Tuning a helical minibinder against a VapC toxin

The starting design is a 73-residue minibinder whose three helices lie against a mostly helical surface of its target, a type II toxin-antitoxin system VapC family toxin from Methanomicrobiales.

Target sequence: MIYLDSNVFLYAILYEENSFPQVHQSKQLLSDIIRHNIQACTSILTWDEIVFVVRKKIGIDESIRTGEKFLSFPNMRFIEPDHEILTIAQDFITSYKIRPRDAIHAASAYHYGAKAFVSDDSDFDCMKEIQRVSLQDYSQ

Starting design: ERRRREREEFEREKREIVEELRREAREYRRRRGGGADAEELLELLEKIDALLWILFPMKEEEKIFAEVLAEIQ

Predicted structure:
């Protein structure tokens, strides 16, 4: 099972295909998850992150559509952060001084034993509990 | 240039995926009444919906979805 950072979805849905190589890489990964029954997970909080950004950058109608499509995404487990995950997240903030939302993602991935944490954010590289894989490396 | 070639390769991949979906839709229709069930139809529709959302802009997505759906009928 692999854990997806919210930016995997944002690259796929927010930007023109020629804007960043991550656009193609993320679309390929997400299509592979759907087509090959690869088990993936992310936080339920990823919904909040992507809906907020789409609302801000595109508009309310597209954000509504995005929220519906995200929640219906196949082969995707949506992890609900509970008190235990937040306790782990707090320990990560103490140890690594990462942002709270990043700590929730990392704690969720760690708690559920994800084999890869797919993210282009190198801020996670300092964490020994997380095996970050960039979009470029994963698509290879 | 390299970016133009990469874009062309990705556009080819998207067309191949759509043809795969159309083939799966025709296979479902061929088996309807023989062994295909409502759960299989729902899984196929979820797959189609998610793939088209990820791969295409909204207007193009809607057109392609209607075309694939027609293969199911």
């Amino acid at each position: 099972m692999i854990y997806l950072d919210s930016n995997v979805f944002l690259y796929a849905i927010l930007y023109e295909e020629n804007s960043f190589p991550q656009v193609h890489q993320s679309k390929q990964l997400l299509s592979d998850i759907i087509r090959h029954n690869i088990q993936a997970c992310t936080s339920i909080l990823t919904w909040d992150e992507i809906v907020f950004v789409v609302r801000k950058k595109i508009g309310i109608d597209e954000s509504i559509r995005t929220g519906e499509k995200f929640l219906s995404f196949p082969n995707m487990r949506f992890i609900e952060p509970d008190h235990e995950i937040l306790t782990i997240a707090q320990d990560f903030i103490t140890s690594y001084k990462i942002r709270p939302r990043d700590a929730i993602h990392a704690a969720s991935a760690y708690h559920y034993g994800a084999k890869a944490f797919v993210s282009d954010d190198s801020d996670f590289d300092c964490m020994k509990e997380i095996q970050r894989v960039s979009l470029q490396d994963y698509s290879q | 240039e390299r970016r133009r070639r990469e874009r062309e390769e990705f556009e080819r991949e998207k067309r191949e995926i759509v043809e795969e979906l159309r083939r799966e839709a025709r296979e479902y229709r061929r088996r309807r009444g023989g062994g295909a069930d409502a759960e299989e139809l729902l899984e196929l529709l979820e797959k189609i919906d998610a793939l088209l959302w990820i791969l295409f802009p909204m207007k193009e997505e809607e057109k392609i979805f209607a075309e694939v759906l027609a293969e199911i009928q």

Binder helix 1 runs past target Glu17, Asn18, His24 and Arg35. Helix 2 sets Ala50, Leu51, Trp53 and Ile54 against a largely nonpolar target patch around Ile34 and Phe73, while helix 3 reaches target Arg65 and Lys69. All structures and outcomes here are computed, and none has been confirmed by experiment.

Each variant mutates the binder and is compared with the working design, the best so far, which changes only when a variant beats it.

Problem: What do Phe10Tyr in helix 1 and Ala50Phe in helix 2 do?

Solution: The pair is computed to be unfavorable. Tyr10 adds a hydrogen bond to target Glu17, but Phe50 trades target Ile34 for Lys69 and Ser72. Binder Trp53 loses target Thr66 and Phe70, and binder Glu61 loses a salt bridge, suggesting that the new ring crowds its neighbors.

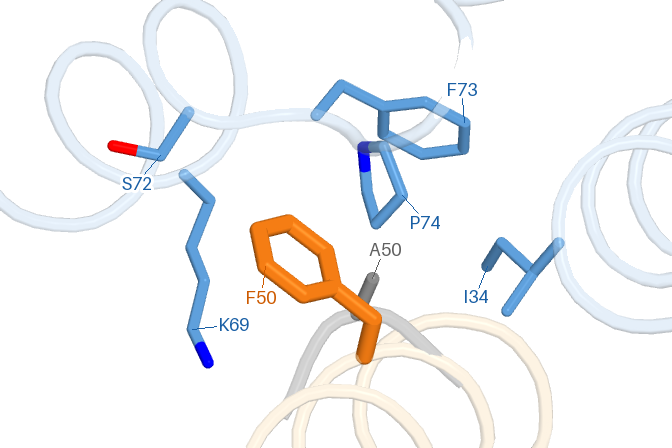
Ala50Phe, old side chain gray and new orange, with target Ile34, Lys69, Ser72, Phe73 and Pro74 in blue. Here and below, any dashes link polar atoms that lie close in one sampled model; some don't hold up in repeat predictions, and the text doesn't count them.

Problem: How do Phe10Arg and Leu51Lys fare?

Solution: They are predicted to be severely damaging, and the binder cannot be placed reliably. Leu51 normally lies against target Ser31, Ile34 and Arg35, where a positive charge may be unwelcome.

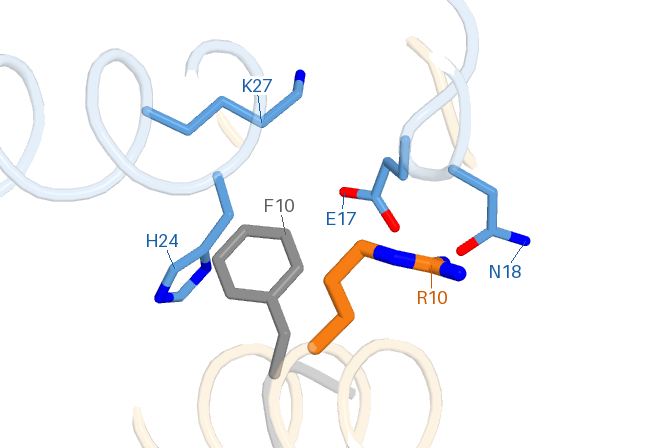
Phe10Arg laid onto the earlier pose, near target Glu17, Asn18, His24 and Lys27.

Problem: What comes of Glu13Asp and Leu55Tyr?

Solution: The variant scores level with the working design. Both original residues only graze the target. Asp13 now hydrogen-bonds to target His24 and Tyr55 rests on target Lys27 and Ser31, yet these additions bring no net gain.

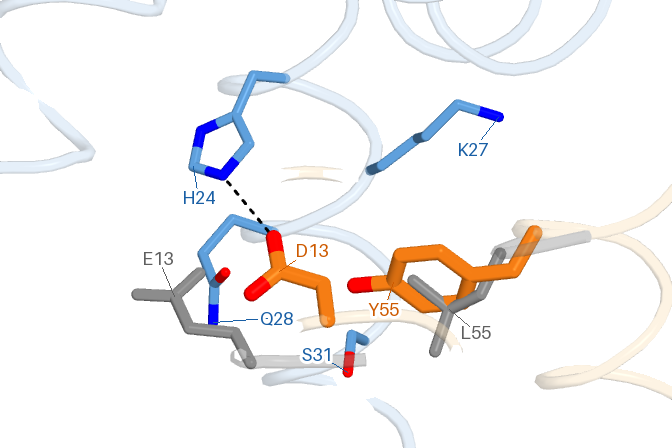
Leu55Tyr and Glu13Asp with target His24, Lys27, Gln28 and Ser31.

Problem: What about Arg7Glu in helix 1 with Glu61Pro in helix 3?

Solution: These are expected to reduce affinity sharply. Glu7 keeps the hydrogen bond to target Asn18, whereas Pro61 gives up salt bridges to target Arg65 and Lys69. Proline may also disturb the helix.

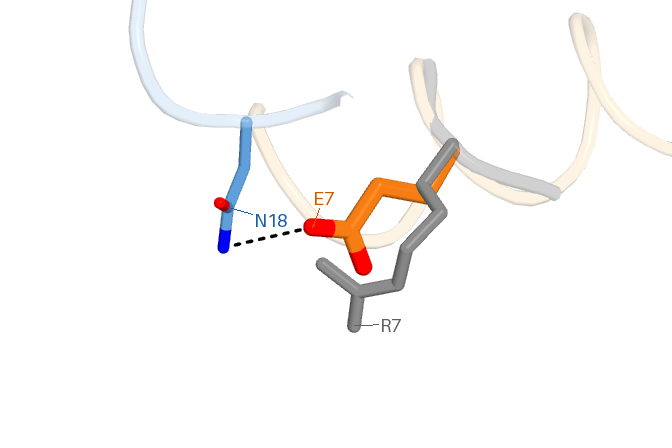
Arg7Glu beside target Asn18.

Problem: How does the binder respond to Ile17Val and Leu55Glu?

Solution: It scores below the working design. Val17 slips off target Arg35, Glu55 only brushes target Lys27 and Ser31, and binder Phe10 loses target Lys27. Either mutation could be responsible.

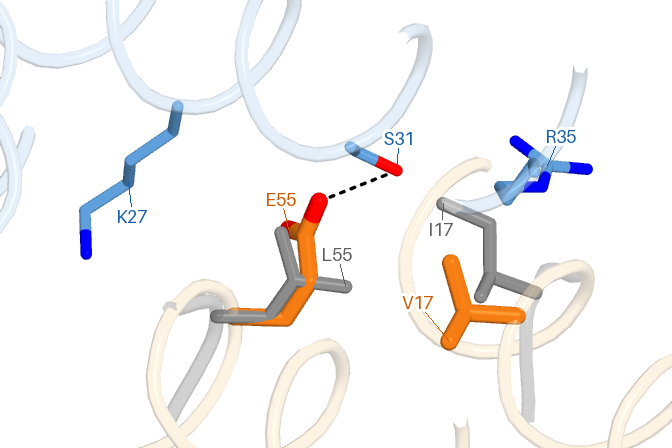
Leu55Glu and Ile17Val near target Lys27, Ser31 and Arg35.

Problem: What happens with Glu11Asp and Leu51Phe?

Solution: The combination is computed to be unfavorable. Asp11 remains close to the like charge of target Glu17. Phe51 keeps leucine's partners, but binder Ile54 stops packing against target Lys27 and Phe73, perhaps displaced by the ring.

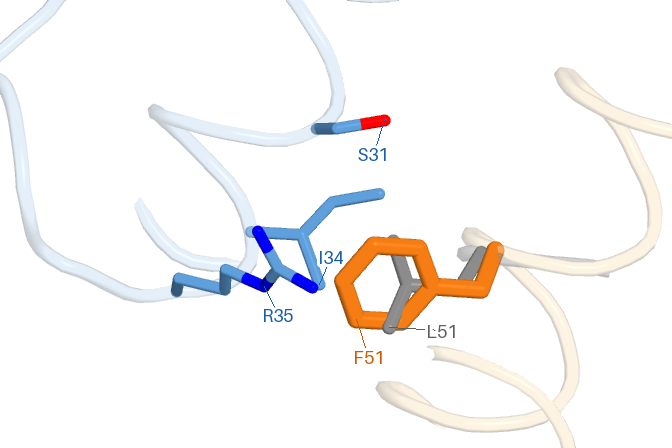
Leu51Phe with target Ser31, Ile34 and Arg35.

Problem: Where do Ile17Thr and Lys47Glu lead?

Solution: They are expected to reduce affinity. Thr17 scarcely reaches target Arg35, and Glu47 gives up lysine's packing on target Ile34 and Arg35. A new salt bridge from binder Glu24 to that arginine apparently cannot compensate.

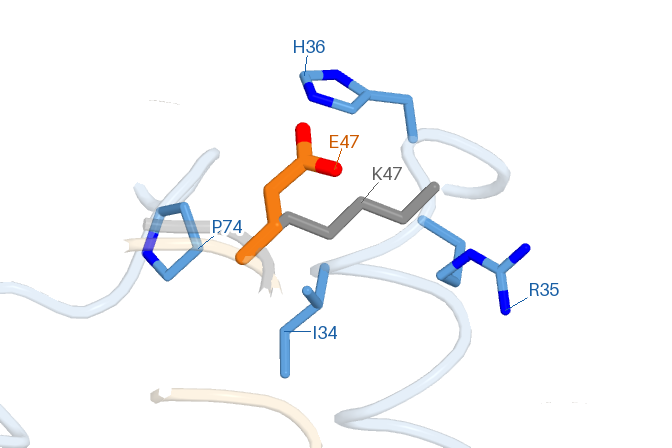
Lys47Glu near target Ile34, Arg35, His36 and Pro74.

Problem: What is the effect of Lys14Leu with Lys47Asp?

Solution: The pair is predicted to be highly damaging, leaving no dependable binding arrangement. Leucine cannot form Lys14's salt bridge to target Glu17, and aspartate lacks the long hydrocarbon stem that Lys47 probably uses to cover target Ile34.

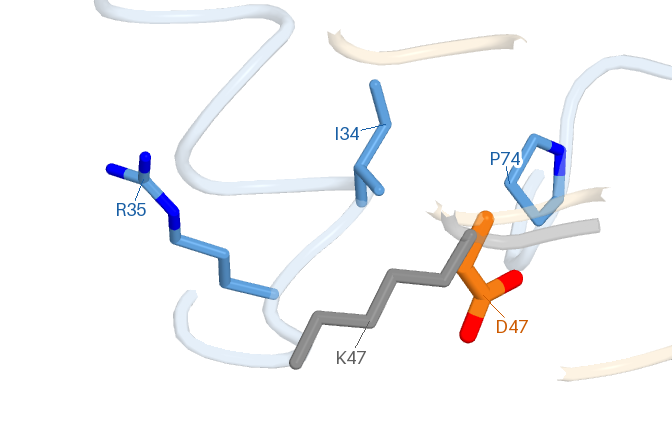
Lys47Asp with target Ile34, Arg35 and Pro74.

Problem: What does Glu46Arg do in helix 2?

Solution: It is predicted to be advantageous, and the variant becomes the working design. Glutamate only skims target Pro74, while arginine packs against it. The longer side chain probably reaches this loop more easily.

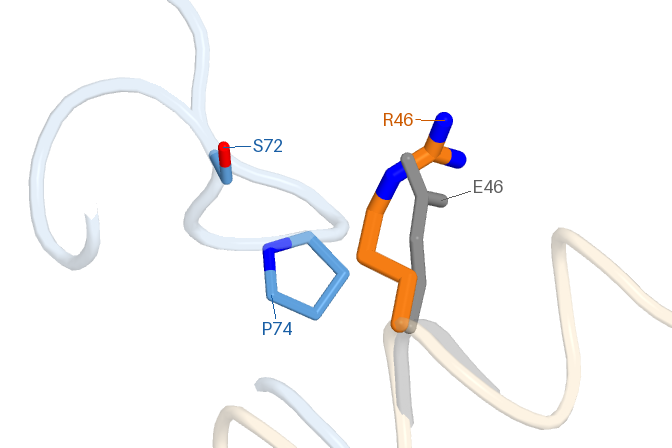
Glu46Arg beside target Ser72 and Pro74.

Problem: How does Phe10Lys compare?

Solution: It is predicted to be tolerated, with no real gain. Lysine keeps phenylalanine's contacts with target Glu17 and His24, loses Lys27 and hydrogen-bonds to Asn18. This polar patch does not seem to require a ring.

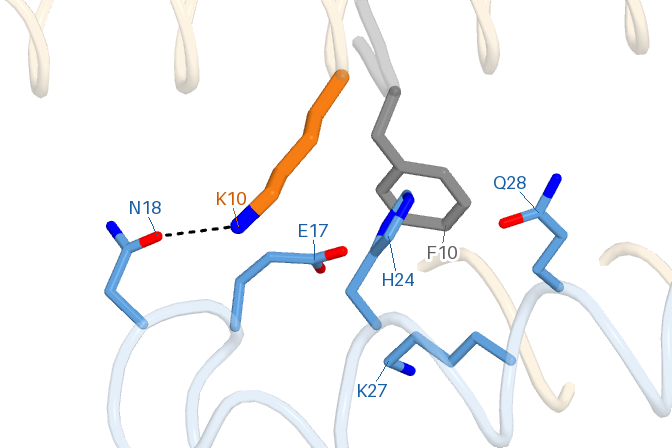
Phe10Lys among target Glu17, Asn18, His24, Lys27 and Gln28.

Problem: What follows from Met58Val and Glu61Pro in helix 3?

Solution: This variant scores below the working design. Valine mostly loses methionine's contact with target Arg65, and proline again removes both salt bridges. Together they seem to loosen this helix's hold.

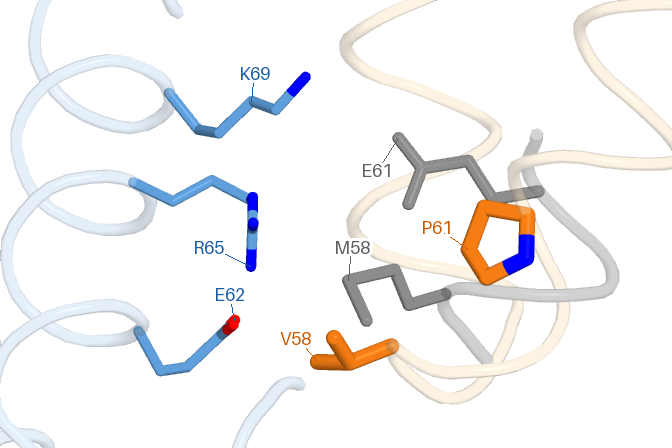
Met58Val and Glu61Pro near target Glu62, Arg65 and Lys69.

Problem: What do Phe10Gln and Glu20Tyr bring?

Solution: They are computed to be neutral. Gln10 leaves target His24 and Lys27 but hydrogen-bonds to Asn18, and Tyr20 replaces a salt bridge to target Arg35 with packing. Binder Lys14 loses its bridge to target Glu17, while binder Glu11 escapes that residue's like charge, so gains and losses may cancel.

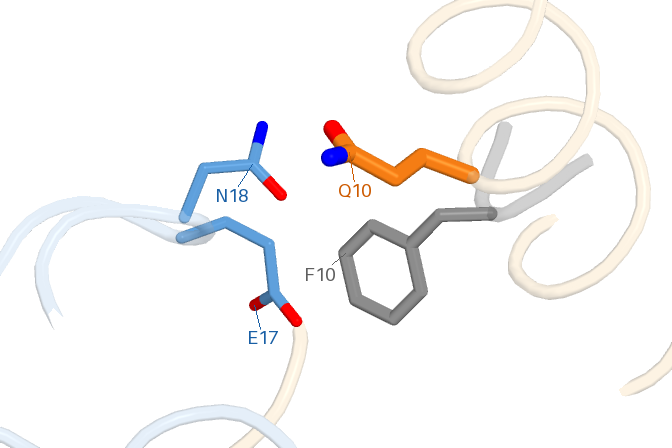
Phe10Gln with target Glu17 and Asn18, the old binder laid onto the new pose.

Problem: What does Glu6Gly do in helix 1?

Solution: Predicted affinity is essentially unchanged. Neither side chain makes lasting contact with the target. Binder Glu13 comes near the like charge of target Asp32, at no evident cost.

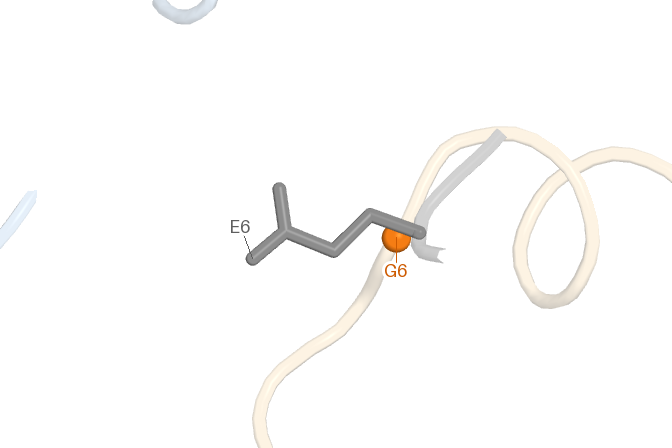
Glu6Gly, with no target residue close enough to draw.

Problem: How does Ile54Gln fare in helix 2?

Solution: It is computed to be strongly unfavorable, and the complex no longer takes a reliable shape. Isoleucine packs against target Lys27, Leu30 and Phe73, with a backbone hydrogen bond to Lys27. A polar amide probably suits this greasy spot poorly.

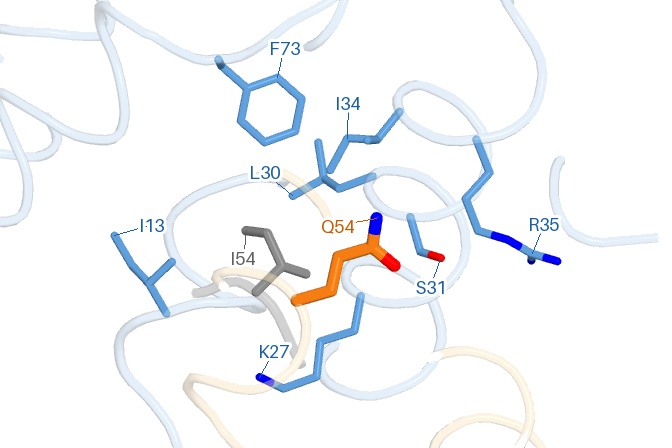
Ile54Gln laid onto the earlier pose, near target Lys27, Leu30, Ile34 and Phe73.

Problem: What about Arg7Gln with Glu20Phe?

Solution: They are expected to reduce affinity. Gln7 preserves the hydrogen bond to target Asn18, and Phe20 swaps the salt bridge to target Arg35 for packing. Tyr20 made the same swap in a neutral variant, so the contacts leave this decline unexplained.

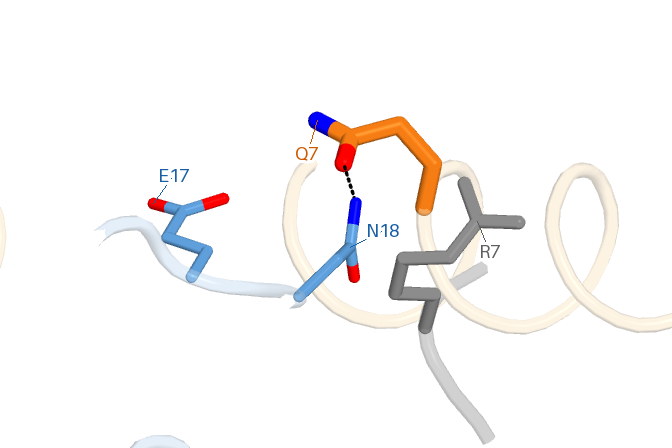
Arg7Gln near target Glu17 and Asn18.

Problem: How do Leu51Tyr and Glu61Tyr perform?

Solution: The variant scores far below the working design. Tyr51 keeps leucine's partners, but binder Ile17 loses target Arg35. Tyr61 offers only a hydrogen bond to target Lys69 in place of the salt bridges. Crowding and lost charge may both contribute.

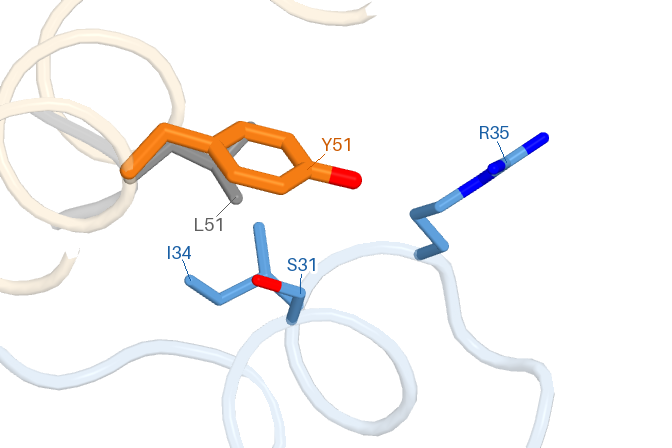
Leu51Tyr with target Ser31, Ile34 and Arg35.

Problem: What results from Asp49Leu and Leu51Val?

Solution: Both together are predicted to be tolerated, without improvement. Leu49 forfeits aspartate's salt bridge to target Lys69, which therefore looks dispensable. Val51 loses target Ser31 but still covers Ile34 and Arg35, suggesting that a smaller aliphatic residue suffices.

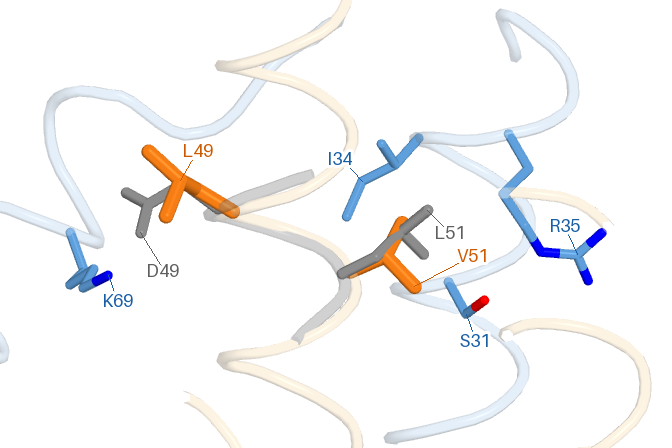
Leu51Val and Asp49Leu with target Ser31, Ile34, Arg35 and Lys69.

Problem: What do Glu13Leu and Ile17Val do in helix 1?

Solution: They are expected to enhance affinity, and both join Arg46 in the working design. Leu13 packs against target Gln28, which glutamate hardly reached, and this time Val17 holds target Arg35. Binder Arg7 gains packing on target Asn18, while binder Ala50 loses target Ile34. Helix 1 may sit more snugly, though neither mutation can be credited alone.

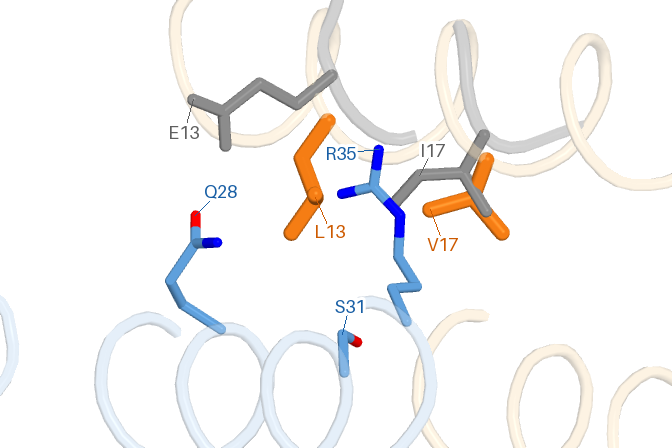
Glu13Leu and Ile17Val with target Gln28, Ser31 and Arg35.

Problem: What is the effect of Phe10Arg with Lys14Asn?

Solution: The pair is computed to be unfavorable. Arg10 forms a salt bridge with target Glu17 but sits near the positive target Lys27. Asn14 loses lysine's bridge to Glu17, and binder Arg7 stops packing on target Asn18. The new bridge apparently does not cover these costs.

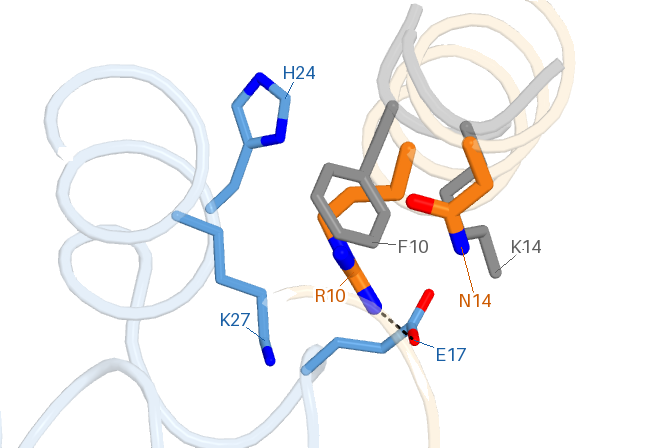
Phe10Arg and Lys14Asn near target Glu17, His24 and Lys27.

The best design carries Glu13Leu, Ile17Val and Glu46Arg and scores far above the start. In its confidently predicted interface, Arg46 also hydrogen-bonds to the backbone of target Ser72.

Final design: ERRRREREEFERLKREVVEELRREAREYRRRRGGGADAEELLELLRKIDALLWILFPMKEEEKIFAEVLAEIQ

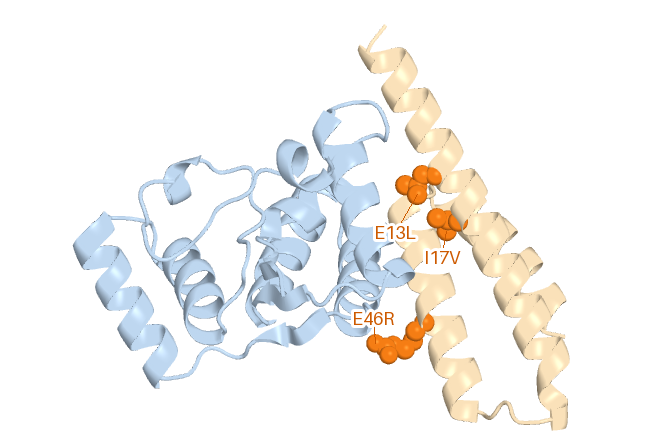
The final complex, target pale blue and binder pale orange, with changed side chains as orange spheres.

For this target, the predictions favor a nonpolar center on binder helix 2: isoleucine at 54 against target Leu30 and Phe73, leucine or valine at 51, and a small residue at 50. Trp53, never mutated, spans target Ile13, Thr66, Lys69, Phe70 and Phe73. Around this center they favor long side chains, with Arg46 on target Pro74, Lys47 on target Ile34 and Met58 on target Arg65, plus an acidic Glu61 between target Arg65 and Lys69.

On helix 1, they favor Leu13 and Val17 together, against target Gln28 and Arg35, and keeping Lys14 near target Glu17. Position 10 accepts phenylalanine, lysine or glutamine. The clearest thing to avoid is polar glutamine at 54. Rings at 50 or 51, lysine at 51, acids at 47 and replacements for Glu61 also look risky, although each appears only alongside another mutation.